Changing a nanobody against a bacterial ferredoxin

The starting design was a nanobody modelled against a helical patch of the (2Fe-2S) ferredoxin from Salisediminibacterium halotolerans. Every structure and binding outcome here was computed, and none was measured.

Target: MGKRDLSTLEHHLFVCQGDTCKKNGAKQLRKNLKQAVEERGLKKSVLVTKTECLDRCNDKCTAVDYPAGVWYKDLNPTDAPKLAEMIETNDVWPEKTSYIRDERGFSKEMPSSIKVFYPEGKTKPEKEKKKTKKKKKKKSN

Starting nanobody: QVQLVESGGGLVQAGGSLRLSCAASGFTFSSRDMYWYRQAPGKEREWVAAIDPSGSDPEYADSVKGRFTISRDNAKNTVYLQMNSLKPEDTAVYYCYVYYYDNYWGQGTQVTVSA

Predicted complex (target, then binder):
């Protein structure tokens, strides 16, 4: 049983695994995204979760990023490295975005950057650093 | 370096069959999903099929489901695409693809299906 520390989470990506998206490579997209996030050292700030149909089947494959409220469209498994990069830099990817939320709701207008909300008094987390946990060893002596 | 080398393309009559192979090297083949894509003239490259590391969970685009079969042999670092009941619409360059820190593509192999 794994427990994720949510206090550092800034991007929760939900990748659609509905029938239409799966037929267009959504399982592979999710796997590639998880690998890209890990390879970029982003596991503490970015979580990739599969979800059932998001009711945007014409946008296959689709994924959403919360709490920012970014809805992606036309994603392929090959988009994973660039999507991870855009998420890391909080850049908008207009060609692959259908809607972004702002104060007035969801809009097709593309802002210059994605809003990221940090808890009061916190700064953007650094990339996950490699940590080696020593195994507890029983020593006689 | 990652290398992907496709083979097995050619000219075939509609209703015929072809088997494509992709020899892979330069990465841990048995740990990665493998993919076939294709690109018809004047069209964007499109996903065709994918297969997980174990080979037990193949997936297909709707346009090829029931006609194409993806498989892999981890001992030979090779992924295959068996294409049956070929249609003229399947005419394309077929590419092997892997994500390994970045996107890698093979050179492609031409499949031409005559009416």
């Amino acid at each position: 049983m794994g427990k994720r520390d949510l206090s550092t989470l800034e991007h929760h990506l939900f990748v659609c695994q509905g029938d239409t998206c799966k037929k267009n490579g959504a399982k592979q997209l999710r796997k590639n995204l998880k690998q890209a996030v890990e390879e970029r050292g982003l596991k503490k700030s970015v979580l990739v979760t599969k979800t059932e149909c998001l009711d945007r089947c014409n946008d296959k494959c689709t994924a959403v990023d919360y709490p920012a409220g970014v809805w992606y469209k036309d994603l392929n498994p090959t988009d994973a490295p660039k999507l991870a990069e855009m998420i890391e830099t909080n850049d908008v990817w207009p060609e692959k975005t259908s809607y972004i939320r702002d104060e007035r709701g969801f809009s097709k207008e593309m802002p210059s950057s994605i809003k990221v909300f940090y808890p009061e008094g916190k700064t953007k987390p650094e990339k996950e650093k490699k940590k080696t946990k020593k195994k507890k060893k029983k020593k006689s002596n | 370096q990652v290398q992907l080398v496709e083979s097995g393309g050619g000219l075939v009559q509609a209703g015929g069959s072809l088997r494509l192979s992709c020899a892979a090297s330069g990465f841990t083949f048995s740990s990665r999903d493998m993919y076939w894509y294709r690109q018809a003239p004047g069209k964007e490259r499109e996903w065709v099929a994918a297969i997980d590391p174990s080979g037990s969970d193949p997936e297909y685009a709707d346009s090829v489901k029931g006609r194409f079969t993806i498989s892999r042999d981890n001992a030979k670092n090779t992924v295959y695409l068996q294409m049956n009941s070929l249609k003229p619409e399947d005419t394309a360059v077929y590419y092997c693809y892997v994500y390994y820190y970045d996107n890698y593509w093979g050179q492609g192999t031409q499949v031409t299906v005559s009416a």

Numbering runs sequentially along each chain, without an antibody scheme. In CDR1, the binder's R32 and D33 formed salt bridges with target E39 and K31, and Y35 lay against target Q28. In CDR2, D57 and E59 paired with target K27. CDR3 covered target N32, Q35, A36, E39, T78 and P81, with framework Y37 and W105 also resting on T78. Each round changed the best design so far, which I'll call the current lead.

Round 1 changed R to L at position 32, where the arginine had leaned on target Q35 and paired with E39. As long as this change was included, the binder was predicted to underperform the starting design, which stayed the lead. No reliable pose emerged. Leucine cannot form a salt bridge, so losing that pairing may have mattered at this stage.

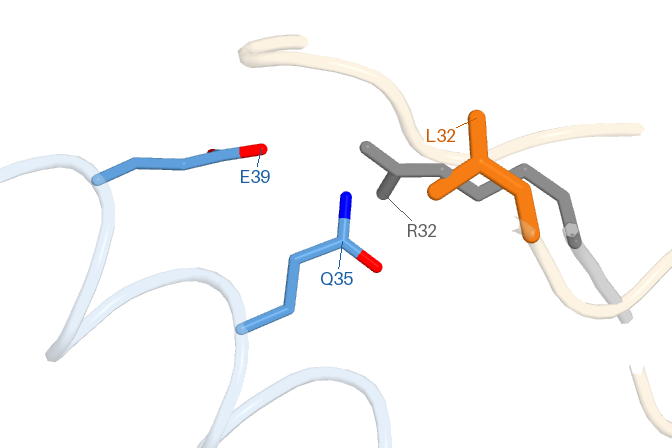
R to L at binder position 32 near target Q35 and E39, with the old side chain gray, the new one orange and target residues blue. Each close-up shows one of several predicted models, with close polar atoms joined by dashes; the text counts only contacts that most of the models share.

Round 2 changed Y to F at position 99. The tyrosine had packed against target N32, Q35, A36 and P81 and hydrogen bonded to E39. The modelled interaction gained strength over the current lead, and F99 was carried forward. Phenylalanine kept the packing without the hydrogen bond, while framework W47 picked up target Q28. The ring apparently mattered more than its hydroxyl in this setting.

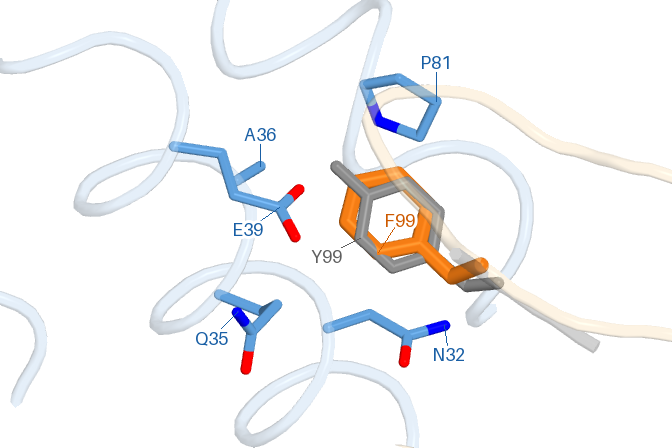
Y to F at position 99, with target N32, Q35, A36, E39 and P81.

Round 3 changed Y to H at position 100 and Y to K at position 101. Y100 had only grazed target E39, whereas Y101 had packed on it and made a backbone hydrogen bond. After these changes, the binder was predicted to hold on more loosely than the current lead, so both were dropped. H100 brushed Q35, and K101 made only faint contact with Q35 and E39. Losing the firmer grip on E39 was a plausible cause.

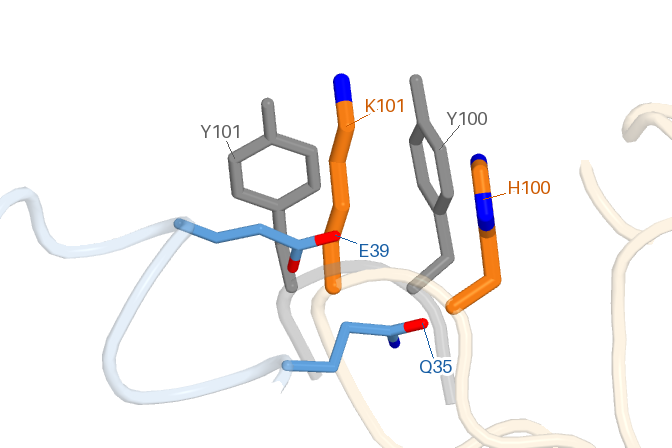
Y to H at position 100 and Y to K at position 101, with target Q35 and E39.

Round 4 made Y to K at position 101 alone, again replacing the tyrosine that held target E39. Carrying it, the binder was predicted to bind far worse than the current lead and was discarded. The model could not place it with confidence. An opposite charge near E39 was evidently not enough in this background, and comparison with round 3 suggested that H100 had softened the damage.

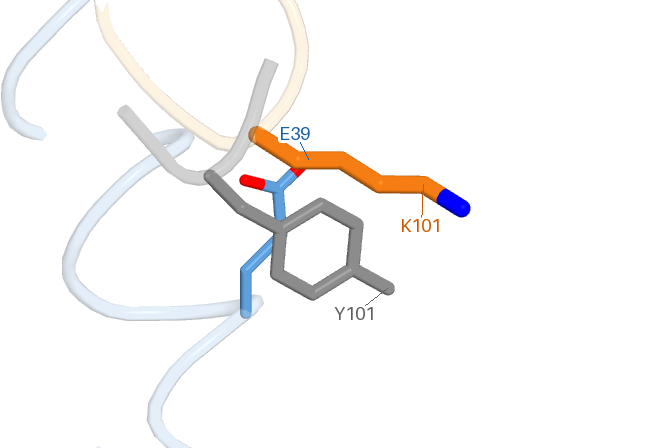
Y to K at position 101, with target E39.

Round 5 changed Y to N at position 35 and Y to H at position 100. Y35 had packed on target Q28 and hydrogen bonded to N32, while Y100 had skimmed E39. With both included, the binder was expected to outbind the current lead, and it took over.

N35 hydrogen bonded to Q28, and H100 lightly touched Q35 and E39. Binder D33 gained packing and a hydrogen bond with Q28, and F99 gained a backbone hydrogen bond to Q35, though R32 lost its hydrogen bond to that residue. A smaller side chain at 35 may have let CDR1 settle around Q28, but neither change was tested alone.

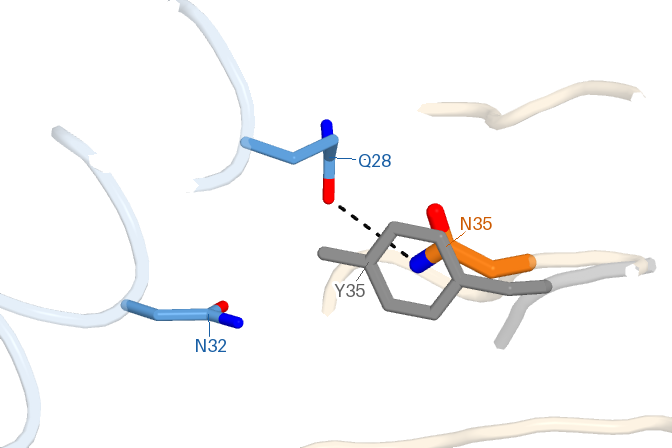
Y to N at position 35, with target Q28 and N32.

Round 6 changed Y to R at position 97 and F to L at position 99. Y97 had hydrogen bonded to target N32 and rested on T78, and F99 had covered N32, Q35, A36 and P81. The computed interaction lost a great deal of strength against the current lead, which stayed. There was no dependable pose. Removing both rings probably stripped CDR3 of much of its packing surface.

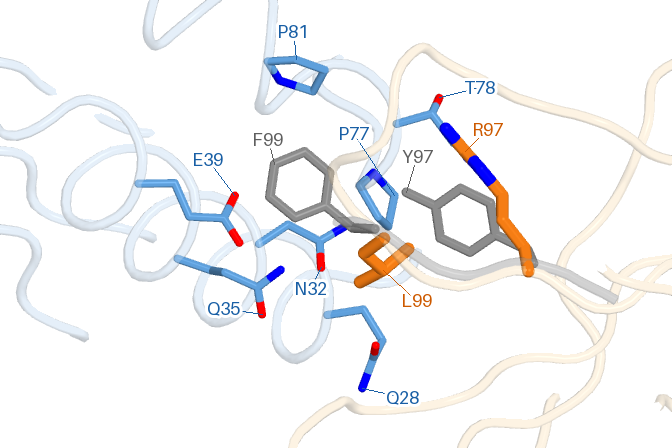
Y to R at position 97 and F to L at position 99, laid onto the earlier design's pose, with target Q28, N32, Q35, E39, P77, T78 and P81.

Round 7 changed A to L at position 50, where the alanine had sat against target Q28. After this change, the modelled binder held on far more loosely than the current lead, so alanine stayed. Leucine packed on K31 instead, and framework D62 lost its salt bridge to target K23. That suggested the extra bulk did not fit beside Q28 and shifted the binder.

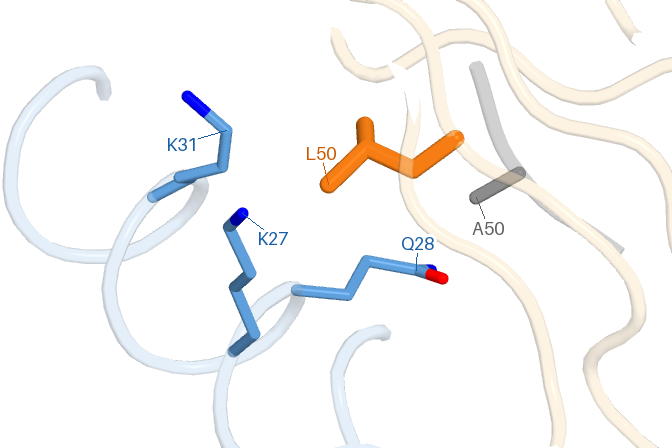
A to L at position 50, with target K27, Q28 and K31.

Round 8 changed Y to F at position 97 and F to S at position 99, replacing the residues that had spanned target N32, Q35, A36, T78 and P81. Carrying these, the binder was predicted to bind worse than the current lead, and neither was kept. F97 still rested on T78 but lacked the hydroxyl to bond with N32, and S99 retained only the backbone hydrogen bond to Q35. D33's packing and N35's hydrogen bond with target Q28 went too, as did the salt bridge from D62 to target K23. Either change could have loosened the wider interface.

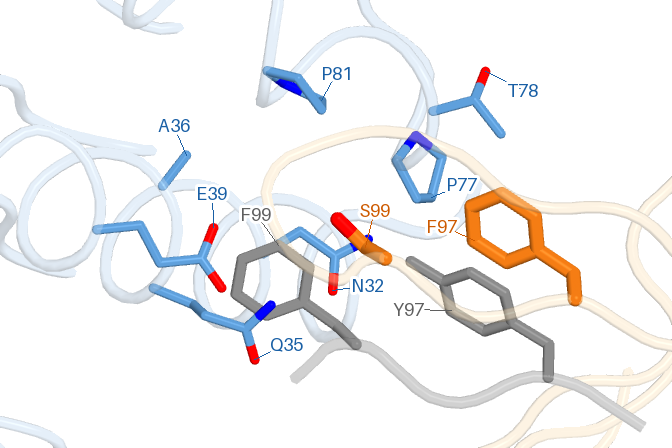
Y to F at position 97 and F to S at position 99, with target N32, Q35, A36, E39, P77, T78 and P81.

Round 9 changed D to H at position 33 and E to Q at position 59. D33 had engaged target Q28 and formed a salt bridge with K31, and E59 had lain against K27. With this pair included, the binder was expected to underperform the current lead by a wide margin, and it was rejected. Its placement was uncertain. Both changes removed negative charge facing target lysines, which seemed the likely problem.

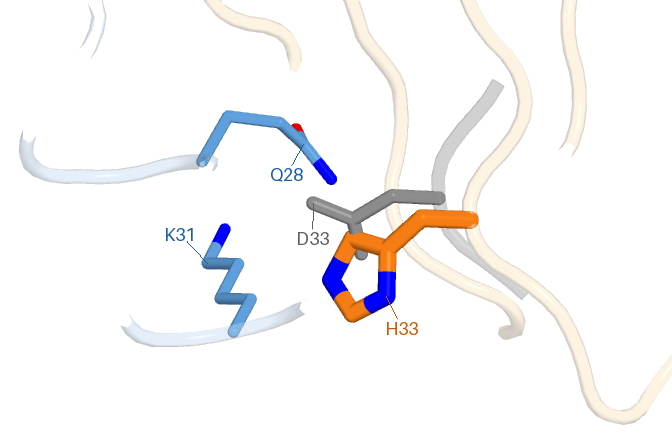
D to H at position 33, with target Q28 and K31.

Round 10 changed N to S at position 35 and Y to I at position 101. N35 had hydrogen bonded to target Q28, and Y101 had held E39 through packing and its backbone. The predicted interaction lost strength against the current lead, which remained in place. S35 made no lasting contact, perhaps being too short to reach Q28. I101 still packed on E39, but the backbone hydrogen bonds from positions 101 and 99 disappeared.

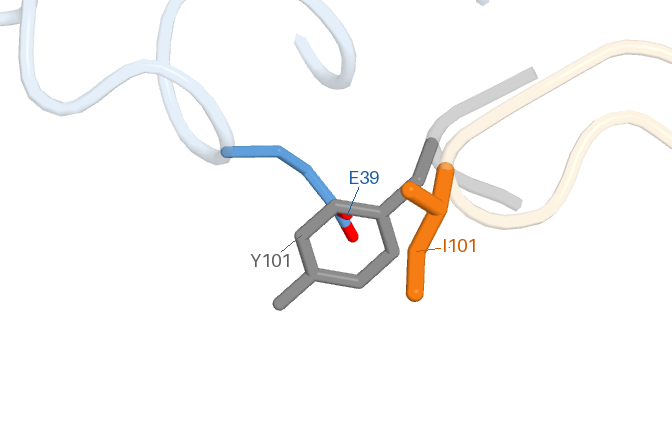
Y to I at position 101, with target E39.

Round 11 changed R to S at position 32 and N to Y at position 35. R32 had contacted target Q35 and paired with E39, and N35 had bonded to Q28. After both changes, the binder was computed to hold on much more loosely than the current lead and was set aside. No convincing pose was found. It may have suffered from losing the salt bridge, from returning bulk beside Q28, or from both.

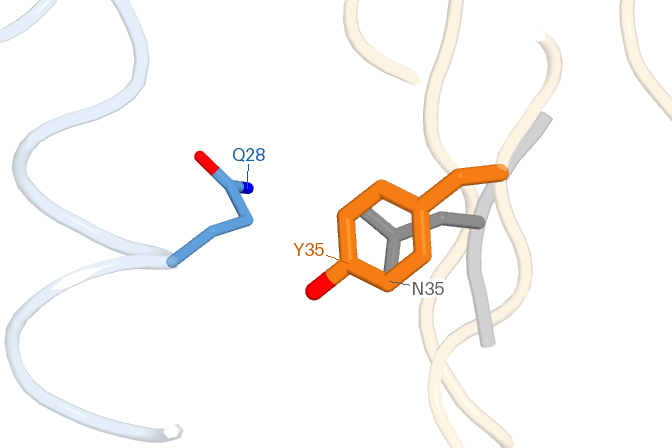
N to Y at position 35, with target Q28.

Round 12 changed F to Y at position 99 and Y to K at position 101. F99 had packed on target N32, Q35, A36 and P81 with a backbone hydrogen bond to Q35, and Y101 had packed on E39 with a backbone hydrogen bond there. Carrying both changes, the binder was predicted to bind better than the current lead and replaced it.

Y99 kept the packing and regained its hydrogen bond to E39, though the backbone bond to Q35 went. K101 packed on E39 without a salt bridge. Binder W47 gained contact with target K23 and N24, while R32 gave up its packing on Q35 and its pairing with E39. Phenylalanine had been favored in round 2 and lysine disfavored in round 4, so the effects seemed to depend on the surrounding residues, which now included N35 and H100.

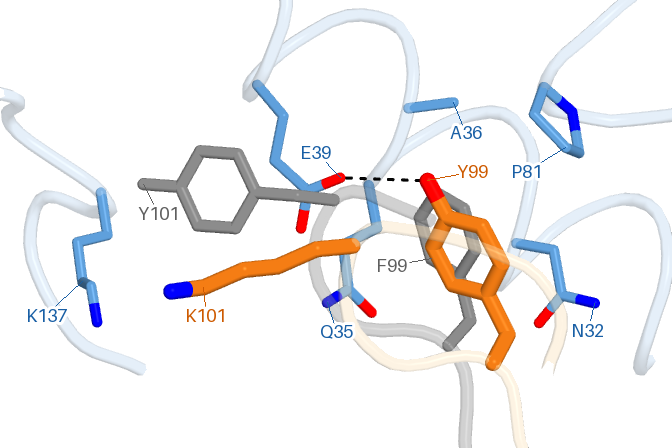
F to Y at position 99 and Y to K at position 101, with target N32, Q35, A36, E39, P81 and K137.

Round 13 changed A to H at position 50 and D to E at position 52. A50 had packed on target Q28, and D52 had just reached K31. As long as these were included, the modelled binder fell far short of the current lead, so they were dropped. H50 packed on K27 and Q28, E52 formed salt bridges with K27 and K31, and D57 added a backbone hydrogen bond to K27. However, binder D33 lost Q28 and Y37 lost T78. As in round 7, bulk at position 50 may have displaced more valuable contacts.

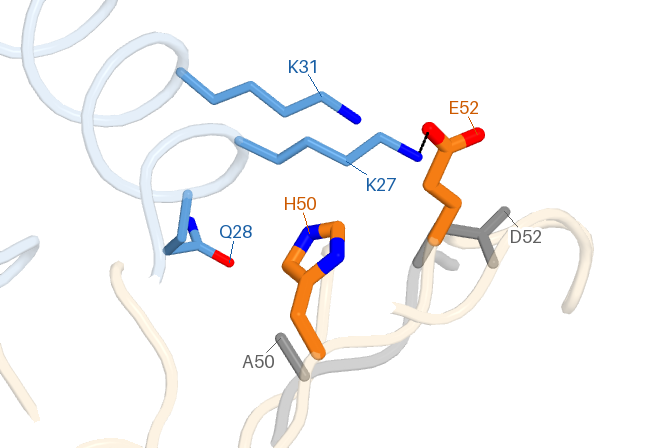
A to H at position 50 and D to E at position 52, with target K27, Q28 and K31.

Round 14 changed P to T at position 58, a CDR2 residue with no consistent target contact. The predicted interaction kept about the strength of the current lead, and proline was retained. Threonine also stayed clear of the target, which probably explained the tolerance.

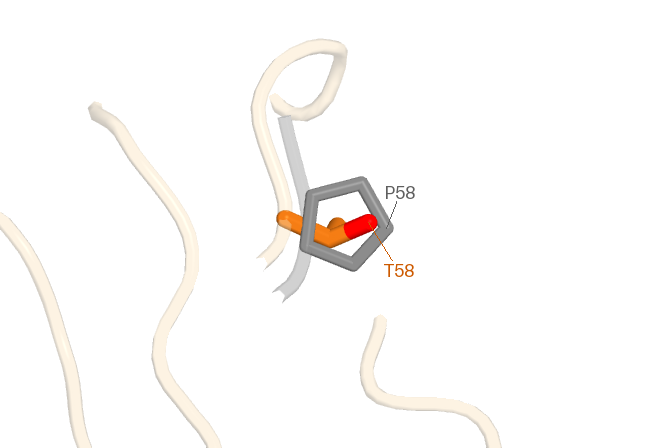
P to T at position 58, with no target residue near enough to draw.

Round 15 changed D to Y at position 52 and K to V at position 101. D52 had grazed target K31, and K101 had packed on E39. After these changes, the binder was expected to hold on far more loosely than the current lead, and neither was adopted. Y52 only brushed K27, Q28 and K31, V101 only brushed Q35 and E39, and binder D57 lost its salt bridge to K27. The ring may have disturbed CDR2, while valine may have been too short for E39.

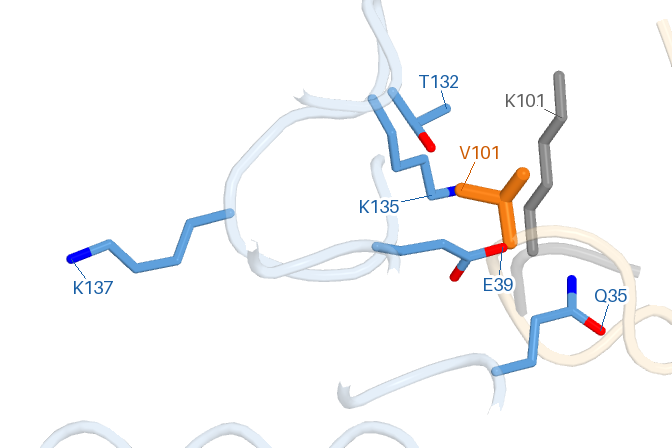
K to V at position 101, with target Q35, E39, T132, K135 and K137.

Round 16 changed R to D at position 32 and Y to E at position 97. R32 had by now only skimmed target Q35, while Y97 had bonded to N32 and packed on T78. Carrying both, the binder was predicted to bind much worse than the current lead, which stood. D32 made no stable contact, and E97 scarcely reached T78. Losing the tyrosine was a likely cost, and the added negative charge may also have sat poorly near target E39.

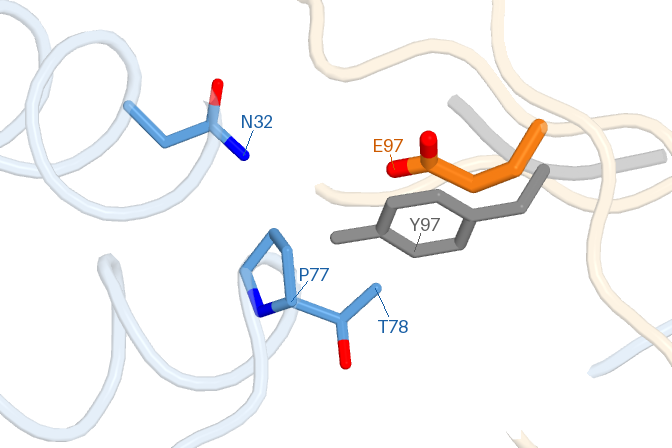
Y to E at position 97, with target N32, P77 and T78.

Round 17 changed N to D at position 35, where asparagine had packed on and hydrogen bonded to target Q28. With this change included, the binder was predicted to underperform the current lead, so asparagine stayed. D35 kept both contacts and binder W47 gained Q28, but D33 no longer packed there. The contacts did not clearly explain the drop, although placing another negative charge close to D33 may have been unfavorable.

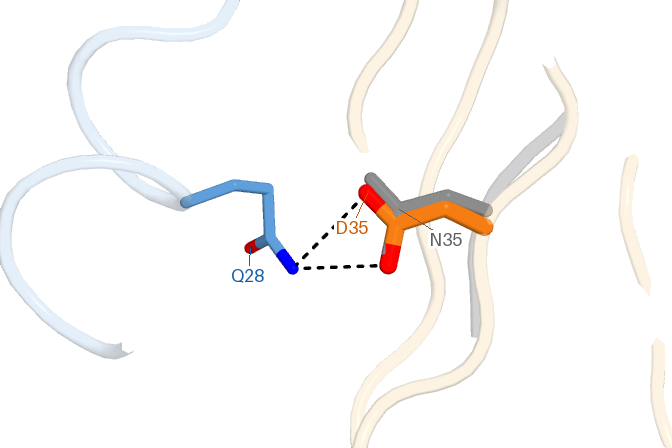
N to D at position 35, with target Q28.

The best design overall came from round 12. It had a confidently modelled interface and was predicted to bind far better than the start. Its net changes were Y to N at position 35, Y to H at position 100 and Y to K at position 101, with position 99 back to tyrosine.

Final nanobody: QVQLVESGGGLVQAGGSLRLSCAASGFTFSSRDMNWYRQAPGKEREWVAAIDPSGSDPEYADSVKGRFTISRDNAKNTVYLQMNSLKPEDTAVYYCYVYHKDNYWGQGTQVTVSA

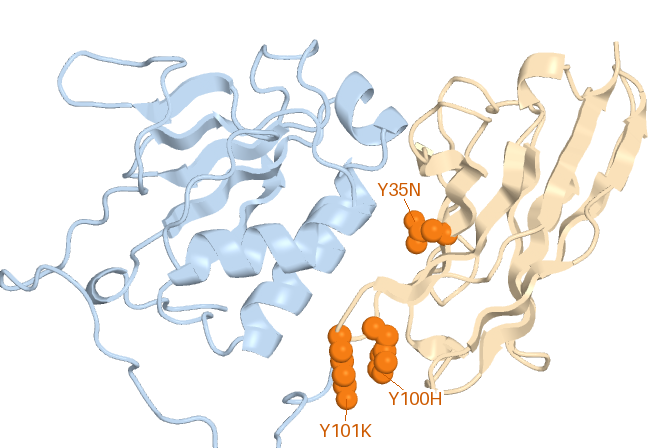
The final complex, with the target pale blue, the binder pale orange and side chains that differ from the start as orange spheres.

For this target, the predictions favored acidic binder residues facing its lysines: D33 for K31, D57 and E59 for K27, and D62 for K23. Around target Q28, they favored a compact arrangement of D33, a neutral amide at 35 and a small alanine at 50, with W47 covering target K23, N24 and G25 nearby.

In CDR3, they favored tyrosine at 97 to link target N32 and T78, and an aromatic ring at 99 across N32, Q35, A36 and P81. Binder Y37, N103 and W105 completed the contact with T78. At 101, a large side chain packing on target E39 did best, with lysine favored only alongside N35, Y99 and H100. Position 58 tolerated threonine, while every variant replacing R32 fared worse, even after its salt bridge had gone.

The predictions argued against bulk at 50, a charge at 35, removing the acids at 33 and 59 together, and giving up the rings at 97 and 99. They also cautioned against adding salt bridges at the expense of existing contacts with target Q28 and T78.